Side-chain replacements in a minibinder against an alpha/beta hydrolase fold protein

The target is an alpha/beta hydrolase fold family protein from Burkholderiaceae.

Target sequence: MLFGHSYLWDSSMWEPQLEALSKSYRVIAPDLWGHGQSGPLPDGTNDLDDLAMQMCALLDHLGIDTCSIVGLSVGGMWAVPLAHRAPQRIDRLVLMDTYVGIEPDATRNKYFQMLAAIDAQGAIPAPLLDAIVPIFFRPGIDLASELPAGFRRALQAFTTERLRDSVIPLGKITFGREDARAKLSALPAQRTLVMCGANDVARPPRKPTKSRR

Starting minibinder sequence: SDLDDELLKAVRDVLKDLAENNDDYDDDDDDDVDFDDDFDIDDIEKVTSRFKKSREQFRQVIEQYRQTGDPLMQLIAIDIIATRKKLGFNPNAI

Predicted complex (target, then binder):
């Protein structure tokens, strides 16, 4: 079972699930390039299809013929192209907090400006840390508590080399992504669980595909 | 099956912790869930419906399970949602 983490995070976000599942399943939580313990982004990695092919190569290296995938955010964004390209390799697909269509122009331009500022500084400056960290947590969380504070320290610990060579290019791939909604719609509904984030009962979650599954 | 027992136990344990320690959980109902070894899918639905802000997200997983009949996908998704809620993640993240 293959677990894909969110952008700026690492495989440690899956530790509770890995602990529960490792007794019954072979569980694999790869780090994205330049994240966690992974090396730099390979030359020629230009889009989510390239990332999907690299994940397929990881499965080949591990001798895994078929697996189920759990993808959170960017983890779902490469998992959809993988399942579409190599459906025989994928048993079950769980997509969480993932939108595989084009990033809306306003938010994409905002994220590209943040990436440009990080590139210019060679670090994530404190004003951007203050903007980025709260995005991942519920409103009103104590940002000085262990998990948010630990995430802030991890963002601060990115070296200039990791940011420029891997994390920033991956951000451009993620926020500059092509529309993959047709690929998602082509996946078998019986083997695909799609979960959008929910605000409250008054705001229904967005669905990336129709009920034709 | 025996394959689901460890995951079901993990789901039971995280939901129990949330029910005891989360202010979103509605504990005014006389129809409380017993978190014993007989905890099952119907107990998951009952407990998860009592989270005022999260019940729609849980409901979608349970509804898709009923359409697919895949307990593994449902249990994994419930465990992830509940764990992220416990840890204070944004349910509408990205």
């Amino acid at each position: 079972m293959l677990f894909g983490h969110s952008y700026l995070w690492d495989s440690s976000m899956w530790e509770p699930q890995l602990e529960a599942l490792s007794k019954s399943y072979r569980v694999i939580a790869p780090d994205l390039w330049g994240h966690g313990q992974s090396g730099p982004l390979p030359d020629g990695t230009n889009d989510l299809d390239d990332l999907a092919m690299q994940m397929c190569a990881l499965l080949d290296h591990l001798g895994i013929d078929t697996c189920s995938i759990v993808g959170l955010s960017v983890g779902g964004m490469w998992a959809v192209p993988l399942a579409h390209r190599a459906p025989q390799r994928i048993d079950r697909l769980v997509l969480m907090d993932t939108y595989v269509g084009i990033e809306p122009d306003a938010t994409r331009n905002k994220y590209f400006q943040m990436l440009a500022a990080i590139d210019a500084q060679g670090a994530i400056p404190a004003p951007l840390l203050d903007a980025i960290v709260p995005i991942f947590f519920r409103p009103g969380i104590d940002l000085a508590s262990e998990l948010p504070a630990g995430f802030r320290r991890a963002l601060q610990a990115f070296t200039t080399e990791r940011l420029r060579d891997s994390v920033i290019p991956l951000g451009k791939i993620t926020f500059g992504r092509e529309d993959a909604r047709a690929k998602l719609s082509a996946l078998p509904a019986q083997r695909t669980l799609v979960m959008c984030g929910a605000n409250d009962v008054a705001r229904p979650p967005r669905k990336p595909t129709k009920s034709r599954r | 099956s025996d394959l689901d027992d460890e995951l079901l136990k993990a789901v039971r344990d995280v939901l129990k912790d949330l029910a005891e320690n989360n202010d979103d959980y509605d504990d005014d109902d006389d129809d409380d869930v017993d978190f014993d070894d007989d905890f099952d899918i119907d107990d998951i639905e009952k407990v998860t419906s009592r989270f005022k802000k999260s019940r729609e997200q849980f409901r979608q997983v349970i509804e898709q399970y009923r359409q697919t009949g895949d307990p593994l996908m449902q249990l994994i998704a419930i465990d992830i949602i509940a764990t992220r809620k416990k840890l204070g993640f944004n349910p509408n993240a990205i």

All structures, and all gains, losses and neutral effects described here, are computed rather than measured.

The first trial makes the replacement Q57E in helix 3 of the starting binder, the initial reference, and predicted affinity falls sharply. Glutamine grazes target D97 and M195 to G197, whereas glutamate rests against A198, and binder N92 loses its hold on target N199. A neutral amide may suit this site better than a negative charge near target D97 and D200.

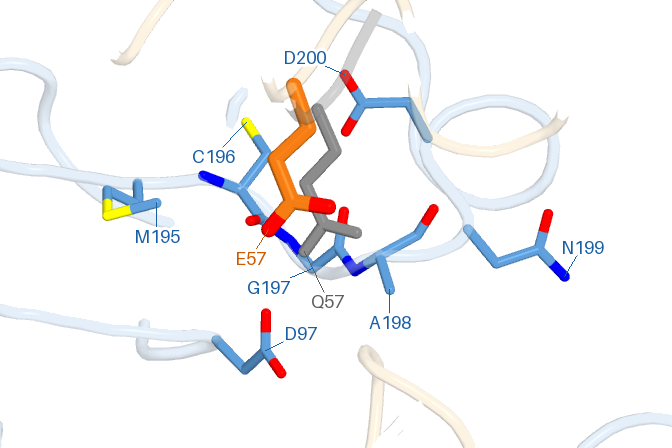
Q57E near target D97 and M195 to D200, with the old side chain gray, the new one orange and target residues blue. The close-ups each come from a single predicted structure, whose polar contacts are dashed; the text goes by what most predictions agree on, which may be fewer bonds.

M73L, in helix 4, gives a predicted loss. Leucine keeps methionine's contacts with target R92 and V94 and adds R191 and L193, but the binder shifts and its N92 loses a hydrogen bond to the target's N199 backbone. Unbranched methionine may adapt more easily to this strand surface.

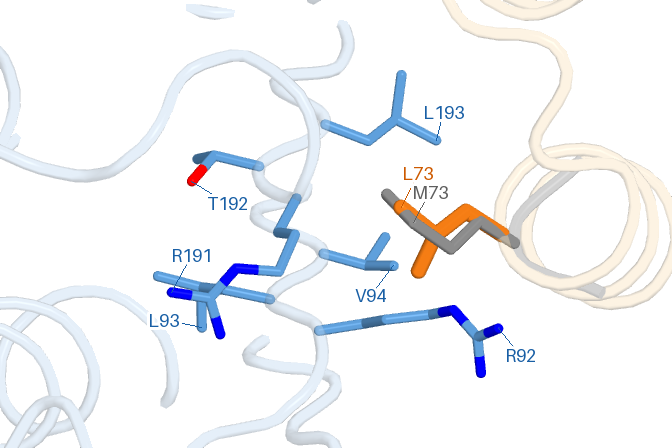
M73L beside target R92 to V94 and R191 to L193.

The replacement Q60E in helix 3 is predicted to be tolerated. Either side chain only brushes target C196. The bond from binder N92 to target N199 disappears here too, so its absence is unlikely to explain the earlier losses alone.

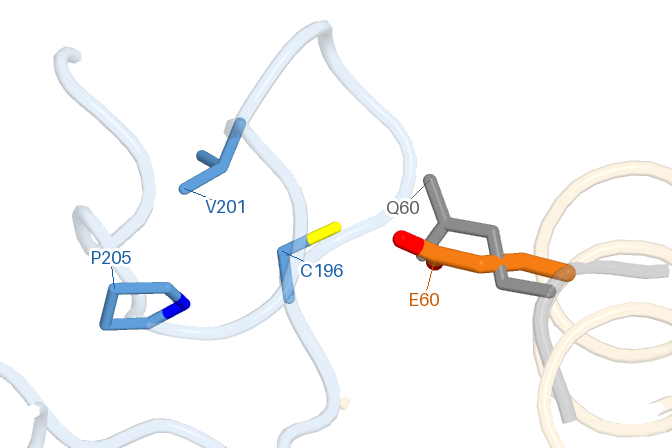
Q60E with target C196, V201 and P205.

With G88T, in the loop after helix 4, predicted affinity decreases steeply. The binder's glycine forms a backbone-to-backbone hydrogen bond with target R138, while the threonine variant cannot be placed reliably on the target. The loop may need a conformation that is easy for glycine and strained for a β-branched residue.

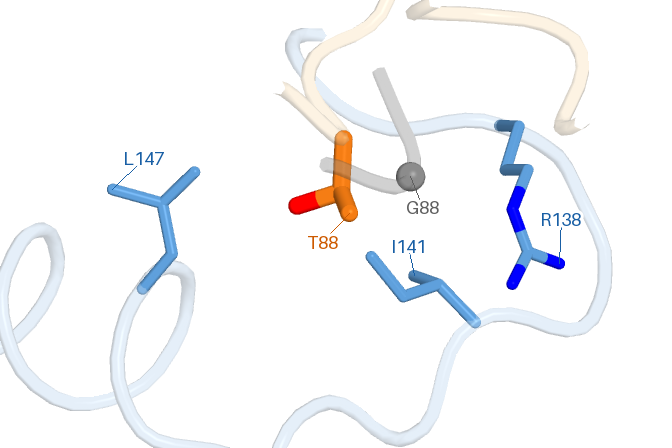
G88T near target R138, I141 and L147.

D4K, near the binder's N-terminus, leaves predicted affinity essentially unchanged. Aspartate just reaches target Y25, and lysine finds no lasting partner. Although binder L72 also loses contact with target M1, charge appears to matter little at this peripheral position.

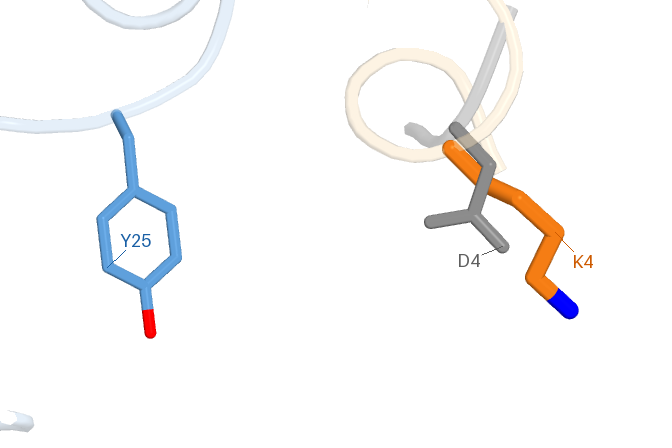
D4K beside target Y25.

Q57Y is predicted to be damaging. Tyrosine settles against target M195 in place of glutamine's light contacts along D97 and M195 to G197. Because tyrosine is uncharged, repulsion cannot be the whole account of this position, and glutamine's shape and polarity probably matter as well.

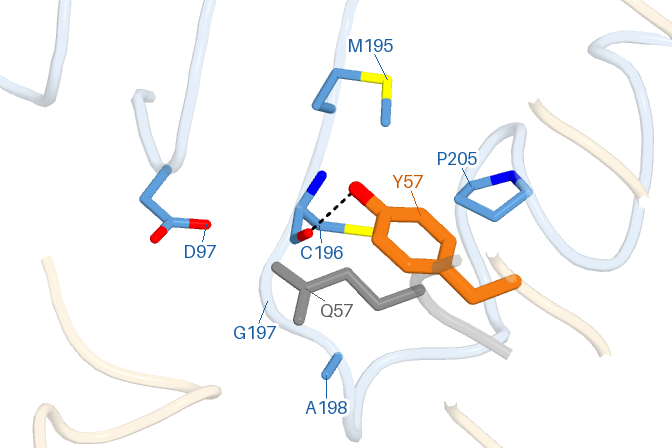
Q57Y among target D97, M195 to A198 and P205.

Predicted affinity falls with V61W in helix 3. Valine lies against target M195, whereas tryptophan meets L193 and the binder moves. Binder L7, T68 and D70 lose their packing against target L21, Q190 and R92, respectively, which suggests that the indole is too bulky to fit without disturbing distant contacts.

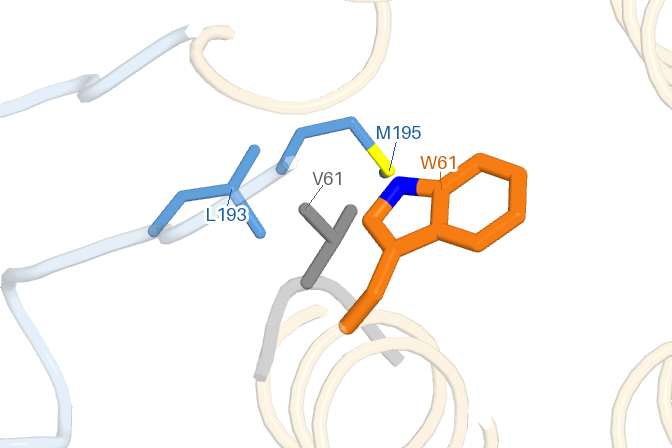
V61W with target L193 and M195, the old binder superposed on the new pose.

In helix 1, E6M has no appreciable effect on predicted affinity. Methionine preserves glutamate's packing against target K23 but cannot form its salt bridge, which therefore seems dispensable. Binder N90 and N92 also give up contacts with target I135, F136 and N199, without an evident cost.

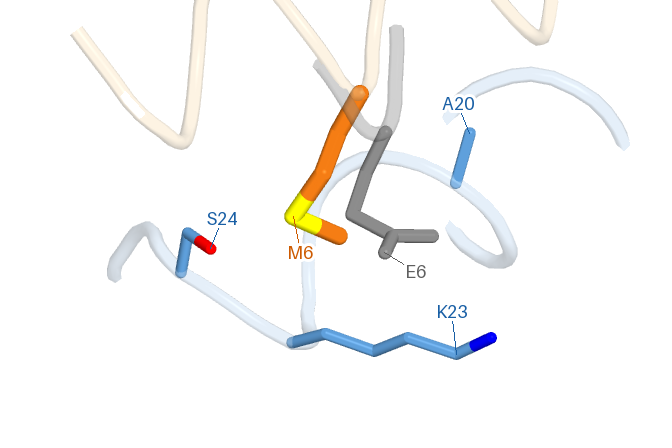
E6M near target A20, K23 and S24.

L87W, at the end of helix 4, is predicted to be tolerated. Leucine skims target I141 and L147, while tryptophan leans on P16 and L147. There appears to be room for a large ring, though the added contact brings no predicted advantage.

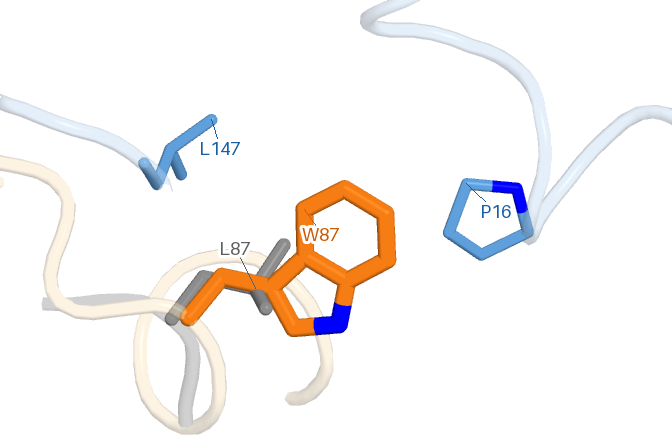
L87W with target P16 and L147.

Predicted affinity holds steady with L3N in the binder's N-terminal loop. Leucine hardly reaches target S24 and Y25, whereas asparagine contacts both and hydrogen-bonds to the S24 backbone. At such an exposed site, the new bond may simply replace one to water.

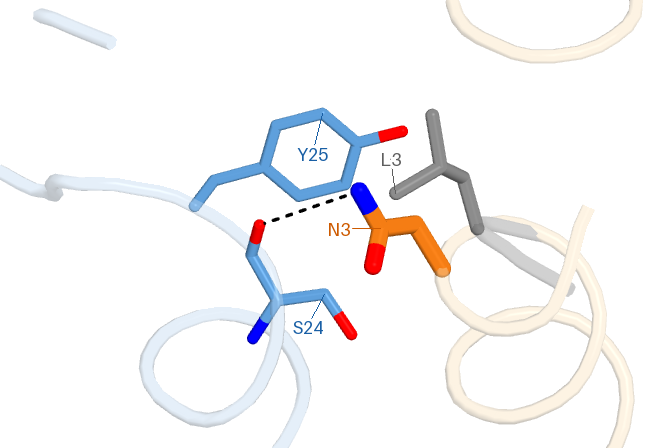
L3N beside target S24 and Y25.

D70Y, in the loop before helix 4, produces a large predicted loss. Aspartate lies against target R92 and forms a salt bridge with it, but tyrosine makes no stable target contact. The binder shifts, and its V61, Q64 and T68 come away from target M195, L193 and Q190. The charge pair plausibly anchors this side of the interface.

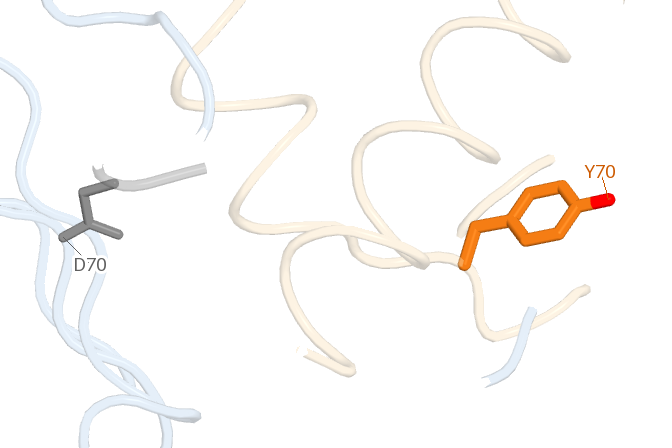
D70Y, with the old binder superposed on the new pose and no target residue near enough to be drawn.

Under the replacement Q57P, predicted affinity decreases. Proline touches target A198 in place of glutamine's loose contacts, and it may also distort helix 3. Glutamate, tyrosine and proline all lack glutamine's flexible, neutral amide side chain, a possible common cause of their losses.

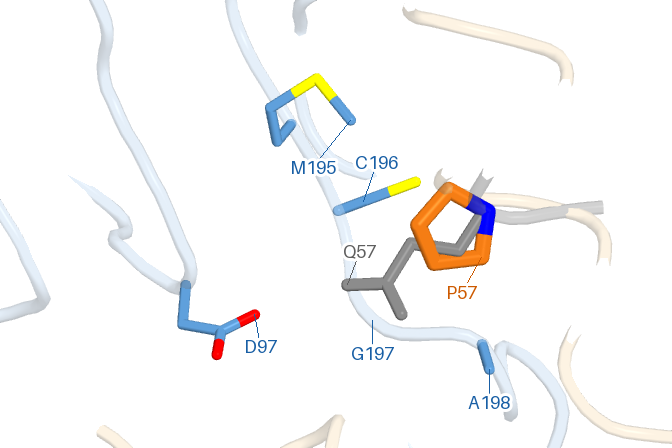
Q57P near target D97 and M195 to A198.

M73Y is predicted to be damaging. Tyrosine retains methionine's contacts with target R92 and V94, reaches M1 and hydrogen-bonds to S68, while binder Q60 gains contact with target M195. However, binder L7, I81 and N90 lose packing against target L21, M195 and F136. As with leucine, a less adaptable side chain seems to gain local contacts at the expense of the wider fit. The starting design remains the reference, with none of the replacements so far retained.

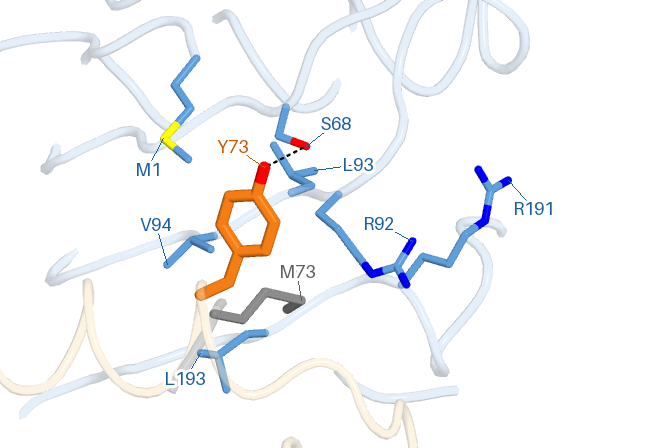
M73Y among target M1, S68, R92 to V94, R191 and L193.

D79H, in helix 4, yields a predicted gain. Aspartate offers only a hydrogen bond to target Q17, whereas histidine keeps such a bond and also packs against P16 and Q17. The imidazole probably suits this target helix because it combines polar atoms with a flat packing surface. This variant becomes the reference.

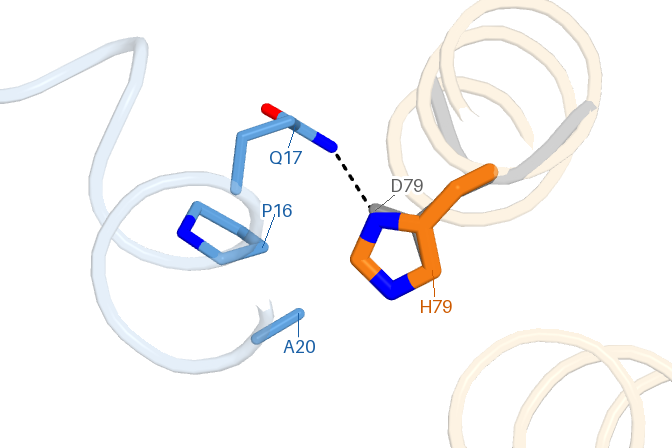
D79H beside target P16, Q17 and A20.

When A77G is added in helix 4, predicted affinity rises. Alanine presses on target M195, while glycine only grazes L193 and M195. New contacts form elsewhere, between binder Q57, R84 and P91 and target A198, M96 and R138, respectively. Removing the methyl group may let the binder seat more closely, outweighing glycine's usual cost in a helix. The reference now carries both D79H and A77G.

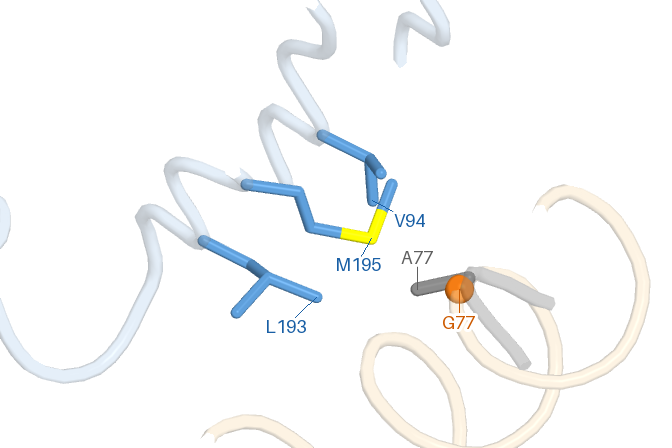
A77G facing target V94, L193 and M195.

H79D restores aspartate while keeping G77, and predicted affinity falls sharply. The hydrogen bond to target Q17 survives, but the ring's packing on P16 and Q17 is gone. The binder shifts, bringing its R55, F58 and R59 onto target P16, A20 and E19, while binder L7 leaves target L21 and binder Q57 leaves target C196 and A198. Histidine thus seems to help hold the pose, perhaps especially when G77 is present, and it is retained.

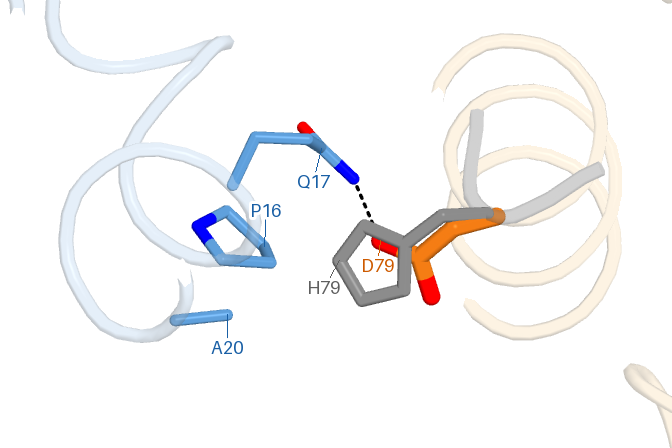
H79D near target P16, Q17 and A20.

The best design overall combines D79H and A77G, with a confidently modelled interface and a large predicted gain over the start.

Final minibinder sequence: SDLDDELLKAVRDVLKDLAENNDDYDDDDDDDVDFDDDFDIDDIEKVTSRFKKSREQFRQVIEQYRQTGDPLMQLIGIHIIATRKKLGFNPNAI

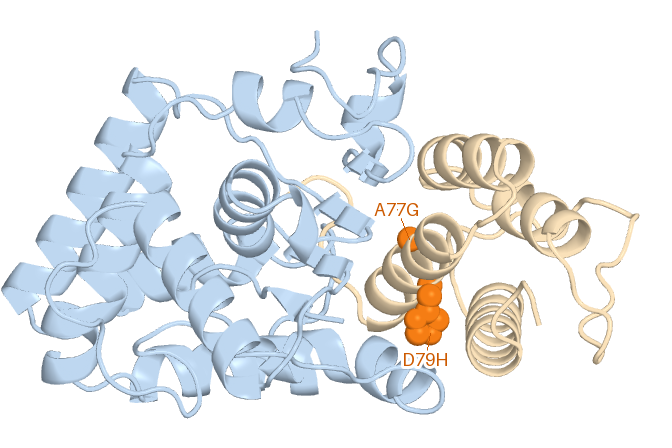
The whole final complex, with the target pale blue, the binder pale orange and the positions that differ from the start shown as orange spheres.

Against this target, the predictions favor a binder whose helix 4 combines histidine at 79, for packing and hydrogen bonding at target P16 and Q17, with glycine at 77 opposite target M195 and flexible methionine at 73 on the target's strands. They also favor aspartate at 70 for target R92, compact valine at 61 for target M195, neutral glutamine at 57 beside the target's C196 backbone, and glycine at 88 for the backbone bond to target R138. Binder I76, I80, I81 and F89 supply further hydrophobic packing, and N90 and N92 bond to the target's backbone, although these positions are untested.

Binder positions 3, 4, 6, 60 and 87 tolerate the replacements tried, without predicted benefit. The predictions argue against large aromatics at 61, 70 and 73, leucine at 73, threonine at 88, aspartate at 79, and glutamate, tyrosine or proline at 57. Extra local contact is a poor guide when it comes at the cost of the binder's overall seating.